Designing a nanobody against a TlpA family protein disulfide reductase

The target is a TlpA family protein disulfide reductase from Aquimarina: MKIKFLPYVLFLVTFLSNAQTNNTALKVGDEFPYFELETIDGHTVTSDDIRGKLVFFNLWFIHCKPCIDELPELNTLKDHYEDDVIFISATFENESDVKQFLLHTKFNFEYIATDAGPFLKNQIGNISYPKNFIIDYDGTIKAIKGGLPVKTVTTLDNKIVKKKSDYTYFARYLDDLINY

The starting binder is a nanobody, numbered sequentially along its chain: QVQLVESGGGLVQTGGSLRLSCAASGRTSSIRAMGWFRQAPGKEREFVSSIKFSINLLFYANSVKGRFTISRDNAKNTVYLQMNSLKAEDTAVYYCAAAVERPTSYYSEEYYNYWGQGTQVTVSS

This is the structural model for those sequences.
């Protein structure tokens, strides 16, 4: 009767959990905020639609050069993990502007949410773009990452150059969760 | 190559329920997604629901979300559409569809390669 009966009371307290998402930056270990977002195809994606699945959640906007510069690597990431991970992006940009932009820019995510200003302001809060969340099966944030970093690498002929990281920068976090 | 056979259509009163089935046969291992579309008289065919097989990701038209549930029985190569709280607006011929190529959209009929003959659903007052 001891700790096994605990779910009745402590689960109620746990479910009242932190309402500080409005004023506090999200961090690894937090529950990802509830969402209900419209997508470029005229449909809706919600937290319930992705429950129990791994999620890569990207935040971007049209005039964010580092956001746009990482899209080819995000598309490659999606191609490698589409059978294990759900890929969602969200932007405050309106649907028609996003559709126009995507006429000349590939973005292969299952969900490209638009008009997400209220969600970004009220649930995500103040952030720099791009921002990428990796969300575990239980809805908790496993990783929070900005744009692809630039690395200093030594070439086979011993020259030192700067090279932007590729999709594998994100893949290691996904691999840890899939193989878990 | 892939054949689809729908069943479970019929006449039902408003607020009632029906369950549609779509059995796939042939080269079923090539199927990546299955879904339901519907066409009312004088209207274009519209998306209802679909399922991405690899991750069991479910897609719904906004007009049916919360009332319809798509599900899959892997052992029988069968997809179901449970339709609850039916409205007159749900009256249509319902078509099962299957995609064997990687779709870029699970909502758009152009990515579905194989189609059933359709089953009539009629919702009356």
């Amino acid at each position: 009767m001891k700790i096994k009966f605990l779910p009745y009371v402590l689960f109620l307290v746990t479910f009242l959990s932190n309402a500080q998402t409005n004023n506090t930056a999200l961090k690894v270990g937090d529950e990802f905020p509830y969402f209900e977002l419209e997508t470029i195809d005229g449909h809706t994606v919600t937290s319930d639609d992705i429950r129990g699945k791994l999620v890569f959640f990207n935040l971007w906007f049209i005039h964010c050069k580092p956001c746009i510069d990482e899209l080819p690597e995000l598309n490659t990431l999606k191609d490698h993990y589409e059978d294990d991970v759900i890929f969602i992006s969200a932007t405050f940009e309106n649907e028609s502007d996003v559709k126009q932009f995507l006429l000349h820019t590939k973005f292969n995510f299952e969900y490209i949410a638009t008009d997400a200003g209220p969600f970004l302001k009220n649930q995500i809060g103040n952030i720099s773009y791009p921002k990428n969340f990796i969300i575990d099966y239980d809805g908790t944030i496993k990783a929070i990452k900005g744009g692809l970093p630039v690395k200093t690498v030594t070439t086979l002929d011993n020259k030192i150059v700067k090279k932007k990281s590729d999709y594998t920068y994100f893949a290691r976090y996904l691999d840890d969760l899939i193989n878990y | 190559q892939v054949q689809l056979v729908e069943s479970g259509g019929g006449l039902v009163q408003t607020g009632g329920s029906l369950r549609l089935s779509c059995a796939a046969s042939g080269r079923t291992s090539s199927i990546r997604a299955m879904g339901w579309f519907r066409q009312a008289p004088g209207k274009e065919r519209e998306f209802v629901s679909s399922i991405k097989f690899s991750i069991n990701l479910l897609f719904y038209a906004n007009s049916v979300k919360g009332r319809f549930t798509i599900s899959r029985d892997n052992a029988k190569n069968t997809v179901y559409l449970q339709m609850n709280s039916l409205k007159a607006e749900d009256t249509a011929v319902y078509y099962c569809a299957a995609a064997v190529e990687r779709p870029t959209s699970y909502y758009s009929e152009e990515y579905y390669n194989y189609w059933g003959q359709g089953t009539q659903v009629t919702v009356s007052s």

All structures here are computed models, so every effect on binding is a prediction and not a measurement.

The first round puts aspartate in place of Asn56 and threonine in place of Val100, which would probably leave binding unchanged. The binder's residue 56, in CDR2, only grazes the target's Lys53, even with a negative charge. Residue 100, in CDR3, makes no lasting contact in either form. The starting design remains the current lead.

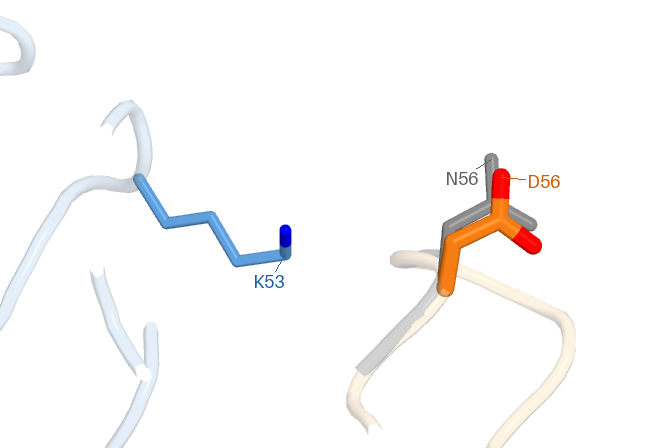
Aspartate in place of Asn56 beside the target's Lys53, with the old side chain gray, the new one orange and target residues blue. Throughout, dashed lines are the polar contacts of just the one model drawn; the text follows the consensus of the predictions, so the two can differ.

Next come valine in place of Leu57, histidine in place of Phe59 and isoleucine in place of Tyr107: likely a much poorer binder than the current lead. In CDR2, Leu57 rests on the target's Ile86, Glu110 and Tyr111, and the shorter valine no longer reaches Glu110. His59 keeps its contact with the target's Tyr111 and adds a hydrogen bond, while Ile107 in CDR3 still meets the target's Asp41 and His43. Looser packing may contribute, but these modest changes hardly explain so large a loss.

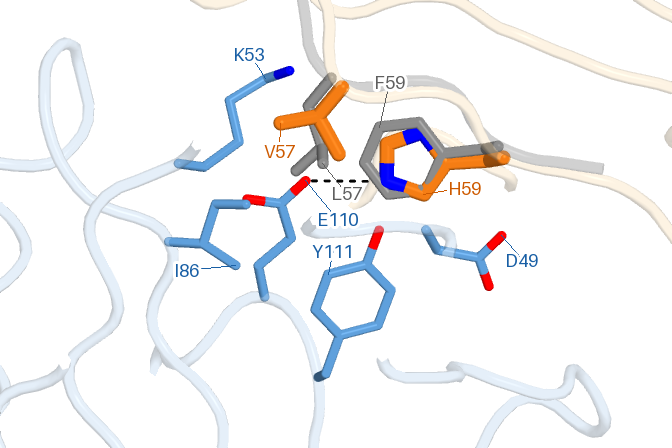
Valine in place of Leu57 and histidine in place of Phe59, with the target's Lys53, Ile86, Glu110 and Tyr111.

When you put asparagine in place of Ser54, isoleucine in place of Phe59 and phenylalanine in place of Tyr107, predicted affinity falls sharply. Asn54 in CDR2 preserves serine's hydrogen bond to the target's Asp83, and Phe107 adds a contact with the target's Tyr111. However, Ile59 scarcely reaches that tyrosine, and the binder's Leu57 loses it. A flat ring at 59 may suit this aromatic surface better than a branched chain.

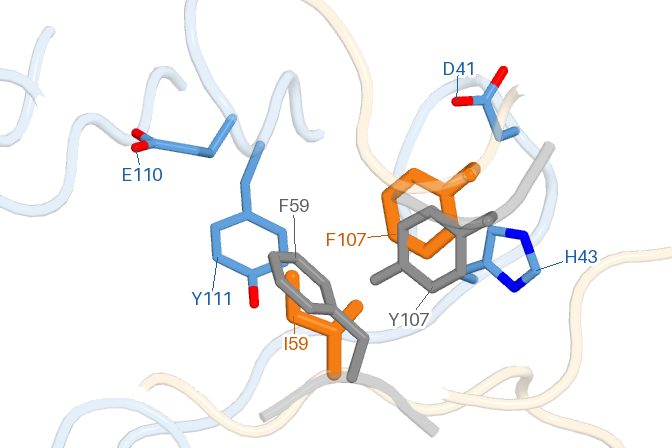
Phenylalanine in place of Tyr107 and isoleucine in place of Phe59, with the target's Asp41, His43, Glu110 and Tyr111.

Compared with the current lead, a binder carrying lysine in place of Arg102 and serine in place of Thr104 shows essentially no change in predicted affinity. Both sit in CDR3. Lysine keeps arginine's salt bridge to the target's Glu82 and adds a hydrogen bond to the backbone of Asp79, while residue 104 stays clear of the target. Either positive side chain seems to serve, and neither mutation is kept.

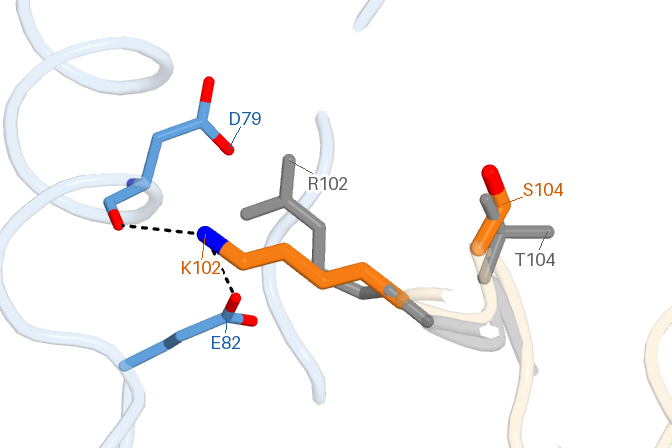
Lysine in place of Arg102 and serine in place of Thr104, with the target's Asp79 and Glu82.

With asparagine in place of Lys52, tyrosine in place of Ser54 and methionine in place of Ile55, all in CDR2, binding would probably be badly compromised. Lys52 forms salt bridges with the target's Glu82 and Glu110 and a hydrogen bond to the Glu82 backbone. The short, neutral asparagine makes none of these. Tyr54 also gives up the hydrogen bond to the target's Asp83. Met55 touches more of the target than isoleucine does, but apparently cannot offset the missing polar contacts.

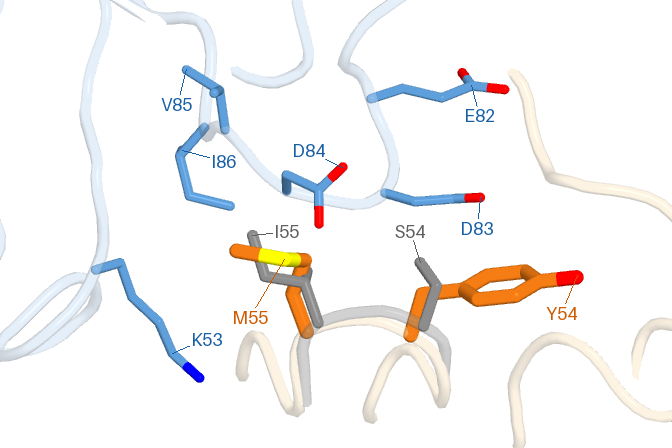
Methionine in place of Ile55 and tyrosine in place of Ser54, with the target's Lys53 and Glu82 through Ile86.

Aspartate in place of Asn56, now with lysine in place of Leu58: likely on par with the current lead. Before and after, these CDR2 residues merely brush the target's Lys53 and Tyr111, respectively. The binder's Arg32 gains a salt bridge to the target's Glu82 without evident benefit, and the lead stands.

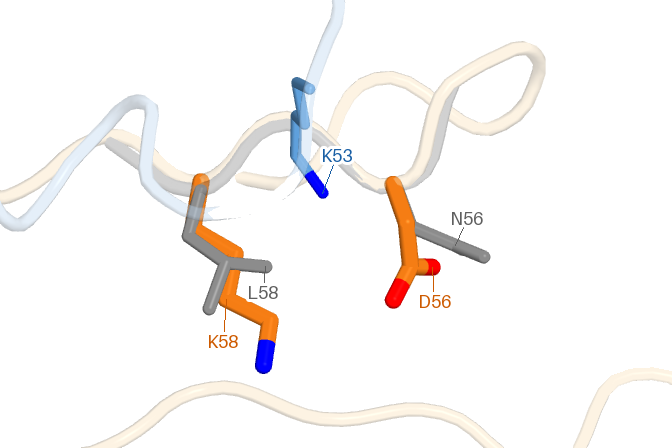
Aspartate in place of Asn56 and lysine in place of Leu58, with the target's Lys53.

When you put aspartate in place of Lys52 and serine in place of Tyr107, predicted affinity drops steeply. The variant has no reliable modeled position on the target, so we can reason only from the old contacts. Aspartate would bring a negative charge between the target's Glu82 and Glu110, and serine would remove the ring that covers its Asp41 and His43.

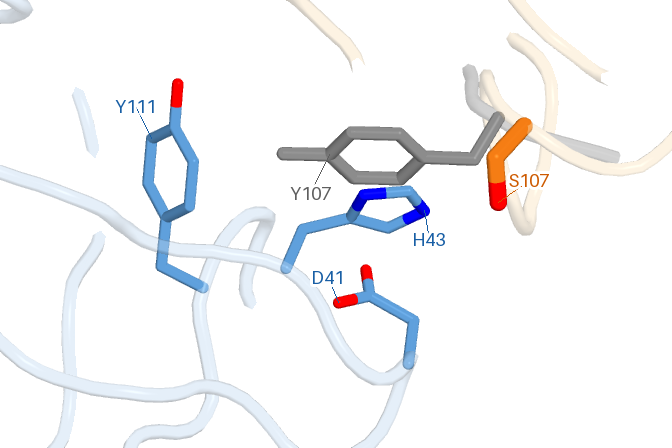
Serine in place of Tyr107, laid onto the earlier design's pose, with the target's Asp41, His43 and Tyr111.

In comparison to the current lead, a binder with lysine in place of Leu58, arginine in place of Ser105 and glutamate in place of its own Tyr111 shows a gain in predicted affinity. Ser105 in CDR3 makes no lasting contact, whereas the long arginine lies against the target's Ile40 and hydrogen bonds to the backbone of its Phe107 and Phe109. Lys58 forms a backbone hydrogen bond with the target's Tyr111, and the binder's residue 111 stays out of contact. The binder's Phe47 and Thr104 also pick up the target's His43 and Asn108, respectively. The wider footprint plausibly explains the gain, and all three mutations enter the current lead.

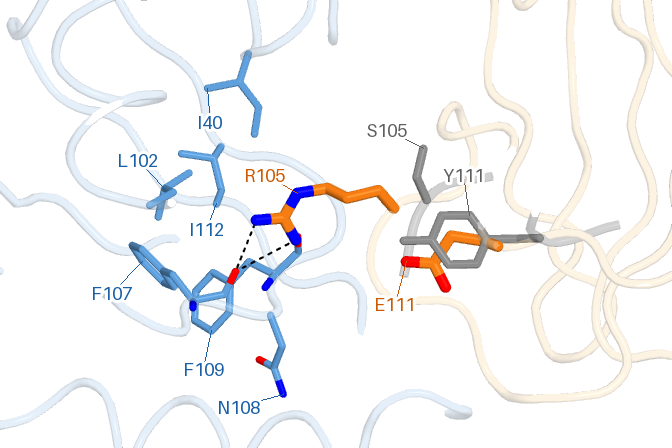
Arginine in place of Ser105 and glutamate in place of the binder's Tyr111, with the target's Ile40, Phe107, Asn108 and Phe109.

If lysine were put in place of Tyr106 and arginine in place of Tyr107, binding would probably suffer severely. In the lead, these CDR3 rings lie on the target's Glu110 and on its Asp41 and His43, respectively. The variant cannot be placed with confidence. Nearby acids seem not to be enough reason to trade rings for flexible, positive chains.

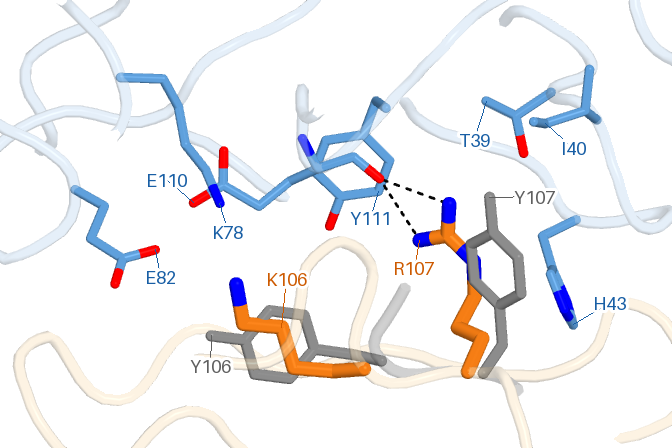
Arginine in place of Tyr107 and lysine in place of Tyr106, with the target's Ile40, His43, Glu110 and Tyr111.

Tyrosine in place of Ala33 and lysine in place of Arg102: likely a better binder than the current lead. Tyr33 in CDR1 just reaches the target's Glu110, where alanine makes no contact. Lys102 again keeps the Glu82 salt bridge and adds the bond to the Asp79 backbone. The binder's Tyr107 gains a hydrogen bond to the target's Asp41, though Leu57, Arg105 and Tyr106 each give up a contact. This mixed picture leaves the source of the gain unclear. Both mutations are carried forward.

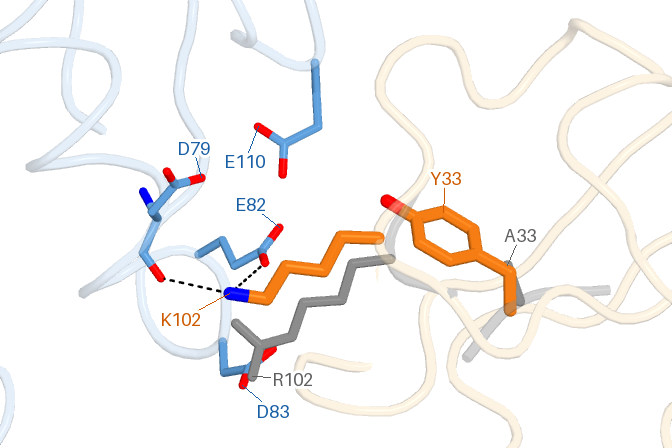
Lysine in place of Arg102 and tyrosine in place of Ala33, with the target's Asp79, Glu82, Asp83 and Glu110.

When you put aspartate in place of Asn56 and tryptophan in place of Tyr106, predicted affinity rises. Residue 56 still only skims the target's Lys53. Tyr106 by now sits loosely over the target's His43, Glu110 and Tyr111, whereas tryptophan presses against all three and hydrogen bonds to the Glu110 backbone. Its larger ring plausibly fills the space better, although it is not tested alone. The pair joins the current lead.

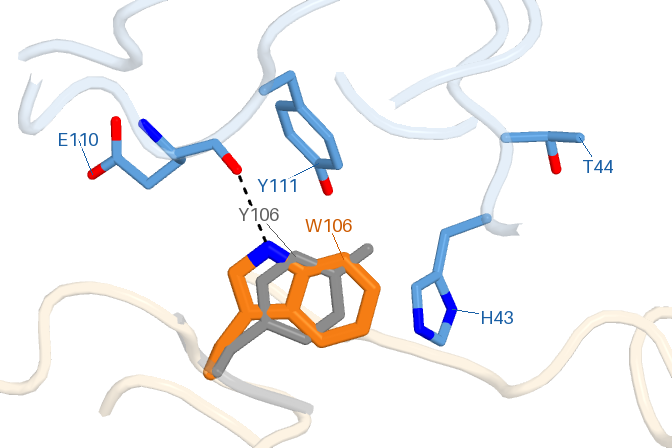
Tryptophan in place of Tyr106, with the target's His43, Thr44, Glu110 and Tyr111.

Relative to the current lead, a binder with histidine in place of Ser54 and arginine in place of Ile55 shows a large loss of predicted affinity. No dependable complex emerges. In the lead, Ser54 hydrogen bonds to the target's Asp83, and Ile55 rests on Asp83 and Asp84. Larger side chains may fit this acidic loop poorly, even with a complementary charge.

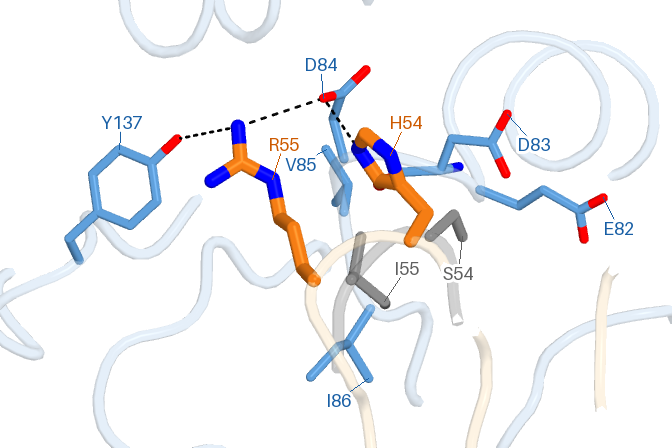
Arginine in place of Ile55 and histidine in place of Ser54, with the target's Glu82 through Ile86.

With alanine in place of Phe59 and histidine in place of Trp106, binding would probably be much weaker. Ala59 hardly reaches the target's Tyr111. His106 retains only a faint contact with the target's Glu110, losing the backbone hydrogen bond and the contacts with His43 and Tyr111. Shrinking both rings likely leaves this patch poorly covered.

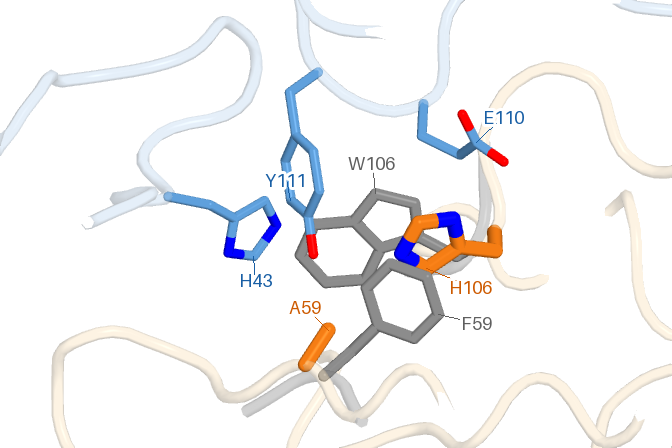
Histidine in place of Trp106 and alanine in place of Phe59, with the target's His43, Glu110 and Tyr111.

Tryptophan in place of Ile55, aspartate in place of Leu57 and asparagine in place of Lys102: likely a far poorer binder than the current lead. How this variant would dock is uncertain. Judging from the lead, tryptophan may crowd the target's Asp83 and Asp84, aspartate puts a charge against its nonpolar Ile86, and asparagine cannot form the salt bridge to its Glu82.

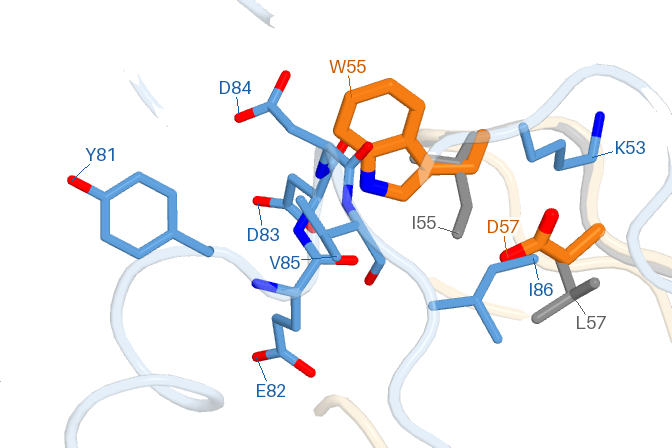
Tryptophan in place of Ile55 and aspartate in place of Leu57, laid onto the earlier design's pose, with the target's Lys53 and Tyr81 through Ile86.

When you put alanine in place of Leu57 and phenylalanine in place of Tyr107, predicted affinity falls a long way. Alanine is too short to sit firmly on the target's Lys53 and Ile86 as leucine does. Phe107 keeps the ring contacts and adds the target's Ile40, but lacks the hydroxyl to hydrogen bond with Asp41. Either loss could matter.

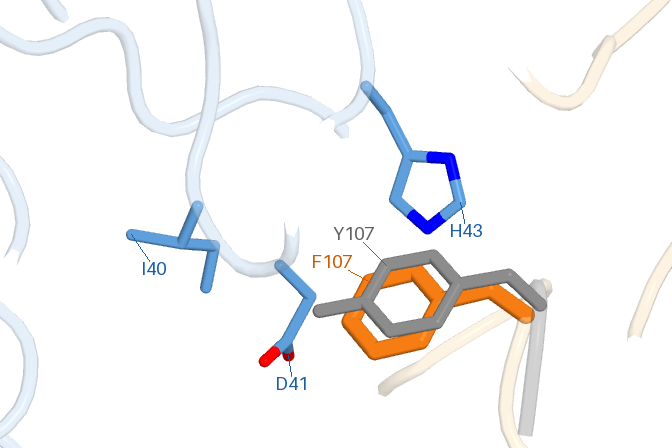
Phenylalanine in place of Tyr107, with the target's Ile40, Asp41 and His43.

Against the current lead, a binder carrying threonine in place of Phe59, tyrosine in place of Lys102 and phenylalanine in place of Tyr107 shows a steep loss of predicted affinity. Thr59 only grazes the target's Tyr111, and Phe107 again lacks the bond to Asp41. Tyr102 hydrogen bonds to the target's Asp83 but forfeits the Glu82 salt bridge and the Asp79 backbone bond. The binder's Arg32 also loses its salt bridges to Glu82 and Asp83, so both charge pairing and packing appear to suffer.

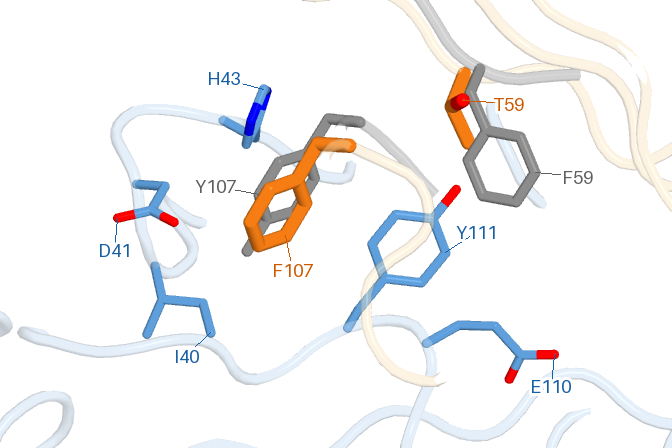
Phenylalanine in place of Tyr107 and threonine in place of Phe59, with the target's Ile40, Asp41, His43, Glu110 and Tyr111.

If phenylalanine were put in place of Ile55 and proline in place of Tyr107, binding would probably be greatly reduced. Phe55 spreads over the target's Lys53 and Asp83 through Ile86, but Pro107 keeps only His43 and loses Asp41. The binder's Lys52 loses its salt bridge to the target's Glu82, and Thr104 and Arg105 each lose a contact, suggesting that the rigid proline may disturb CDR3.

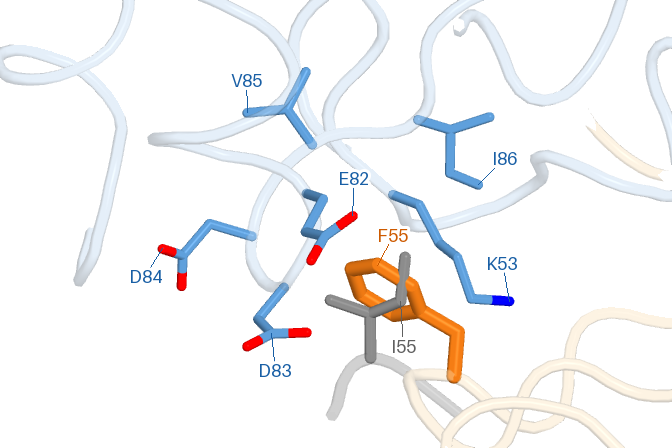
Phenylalanine in place of Ile55, with the target's Lys53 and Glu82 through Ile86.

Valine in place of Ile55 and histidine in place of Tyr107: likely a much poorer binder than the current lead. Val55 still meets the target's Asp83 and Asp84 and adds Ile86, but loses the backbone hydrogen bond with Lys53. His107 reproduces tyrosine's contacts, including the bond to the target's Asp41. The contacts do not account for a drop this large.

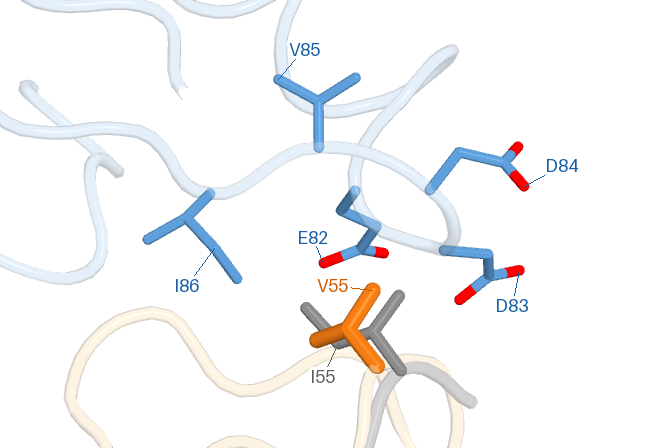
Valine in place of Ile55, with the target's Glu82 through Ile86.

The best design overall carries the mutations to Tyr33, Asp56, Lys58, Lys102, Arg105, Trp106 and Glu111. It is predicted to bind far better than the starting nanobody, with a confidently modeled interface: QVQLVESGGGLVQTGGSLRLSCAASGRTSSIRYMGWFRQAPGKEREFVSSIKFSIDLKFYANSVKGRFTISRDNAKNTVYLQMNSLKAEDTAVYYCAAAVEKPTRWYSEEEYNYWGQGTQVTVSS

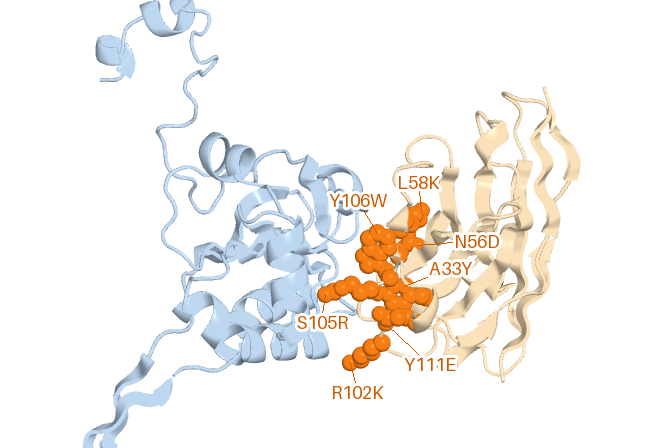
The whole final complex, with the target pale blue, the binder pale orange and the side chains that differ from the start as orange spheres.

For this target, the predictions favor positive side chains facing the acidic residues Glu82, Asp83 and Glu110. The binder supplies Arg32, Lys52, and lysine or arginine at 102. In CDR2 they favor a small Ser54 bonded to the target's Asp83, with Ile55 against Asp83 and Asp84 and Leu57 against Lys53 and Ile86. The framework residues Asn62 and Lys65, never varied, hold the target's Gly42 to Thr44 and its Asp49.

Over the target's Asp41, His43 and Tyr111, the predictions favor large rings: the binder's Phe59, Trp106 and Tyr107, the last two also forming hydrogen bonds. Beside them, a long Arg105 reaches the target's Ile40 and the backbone of its Phe107. Binder positions 56 and 58 appear to tolerate charge.

The predictions disfavor removing the positive charge at binder position 52 or 102, enlarging 54, shortening 57, shrinking the rings at 59 and 106, and replacing Ile55 or Tyr107 even with close relatives. Because mutations always come in groups, these preferences are inferences from recurring patterns, and no single position's share is established.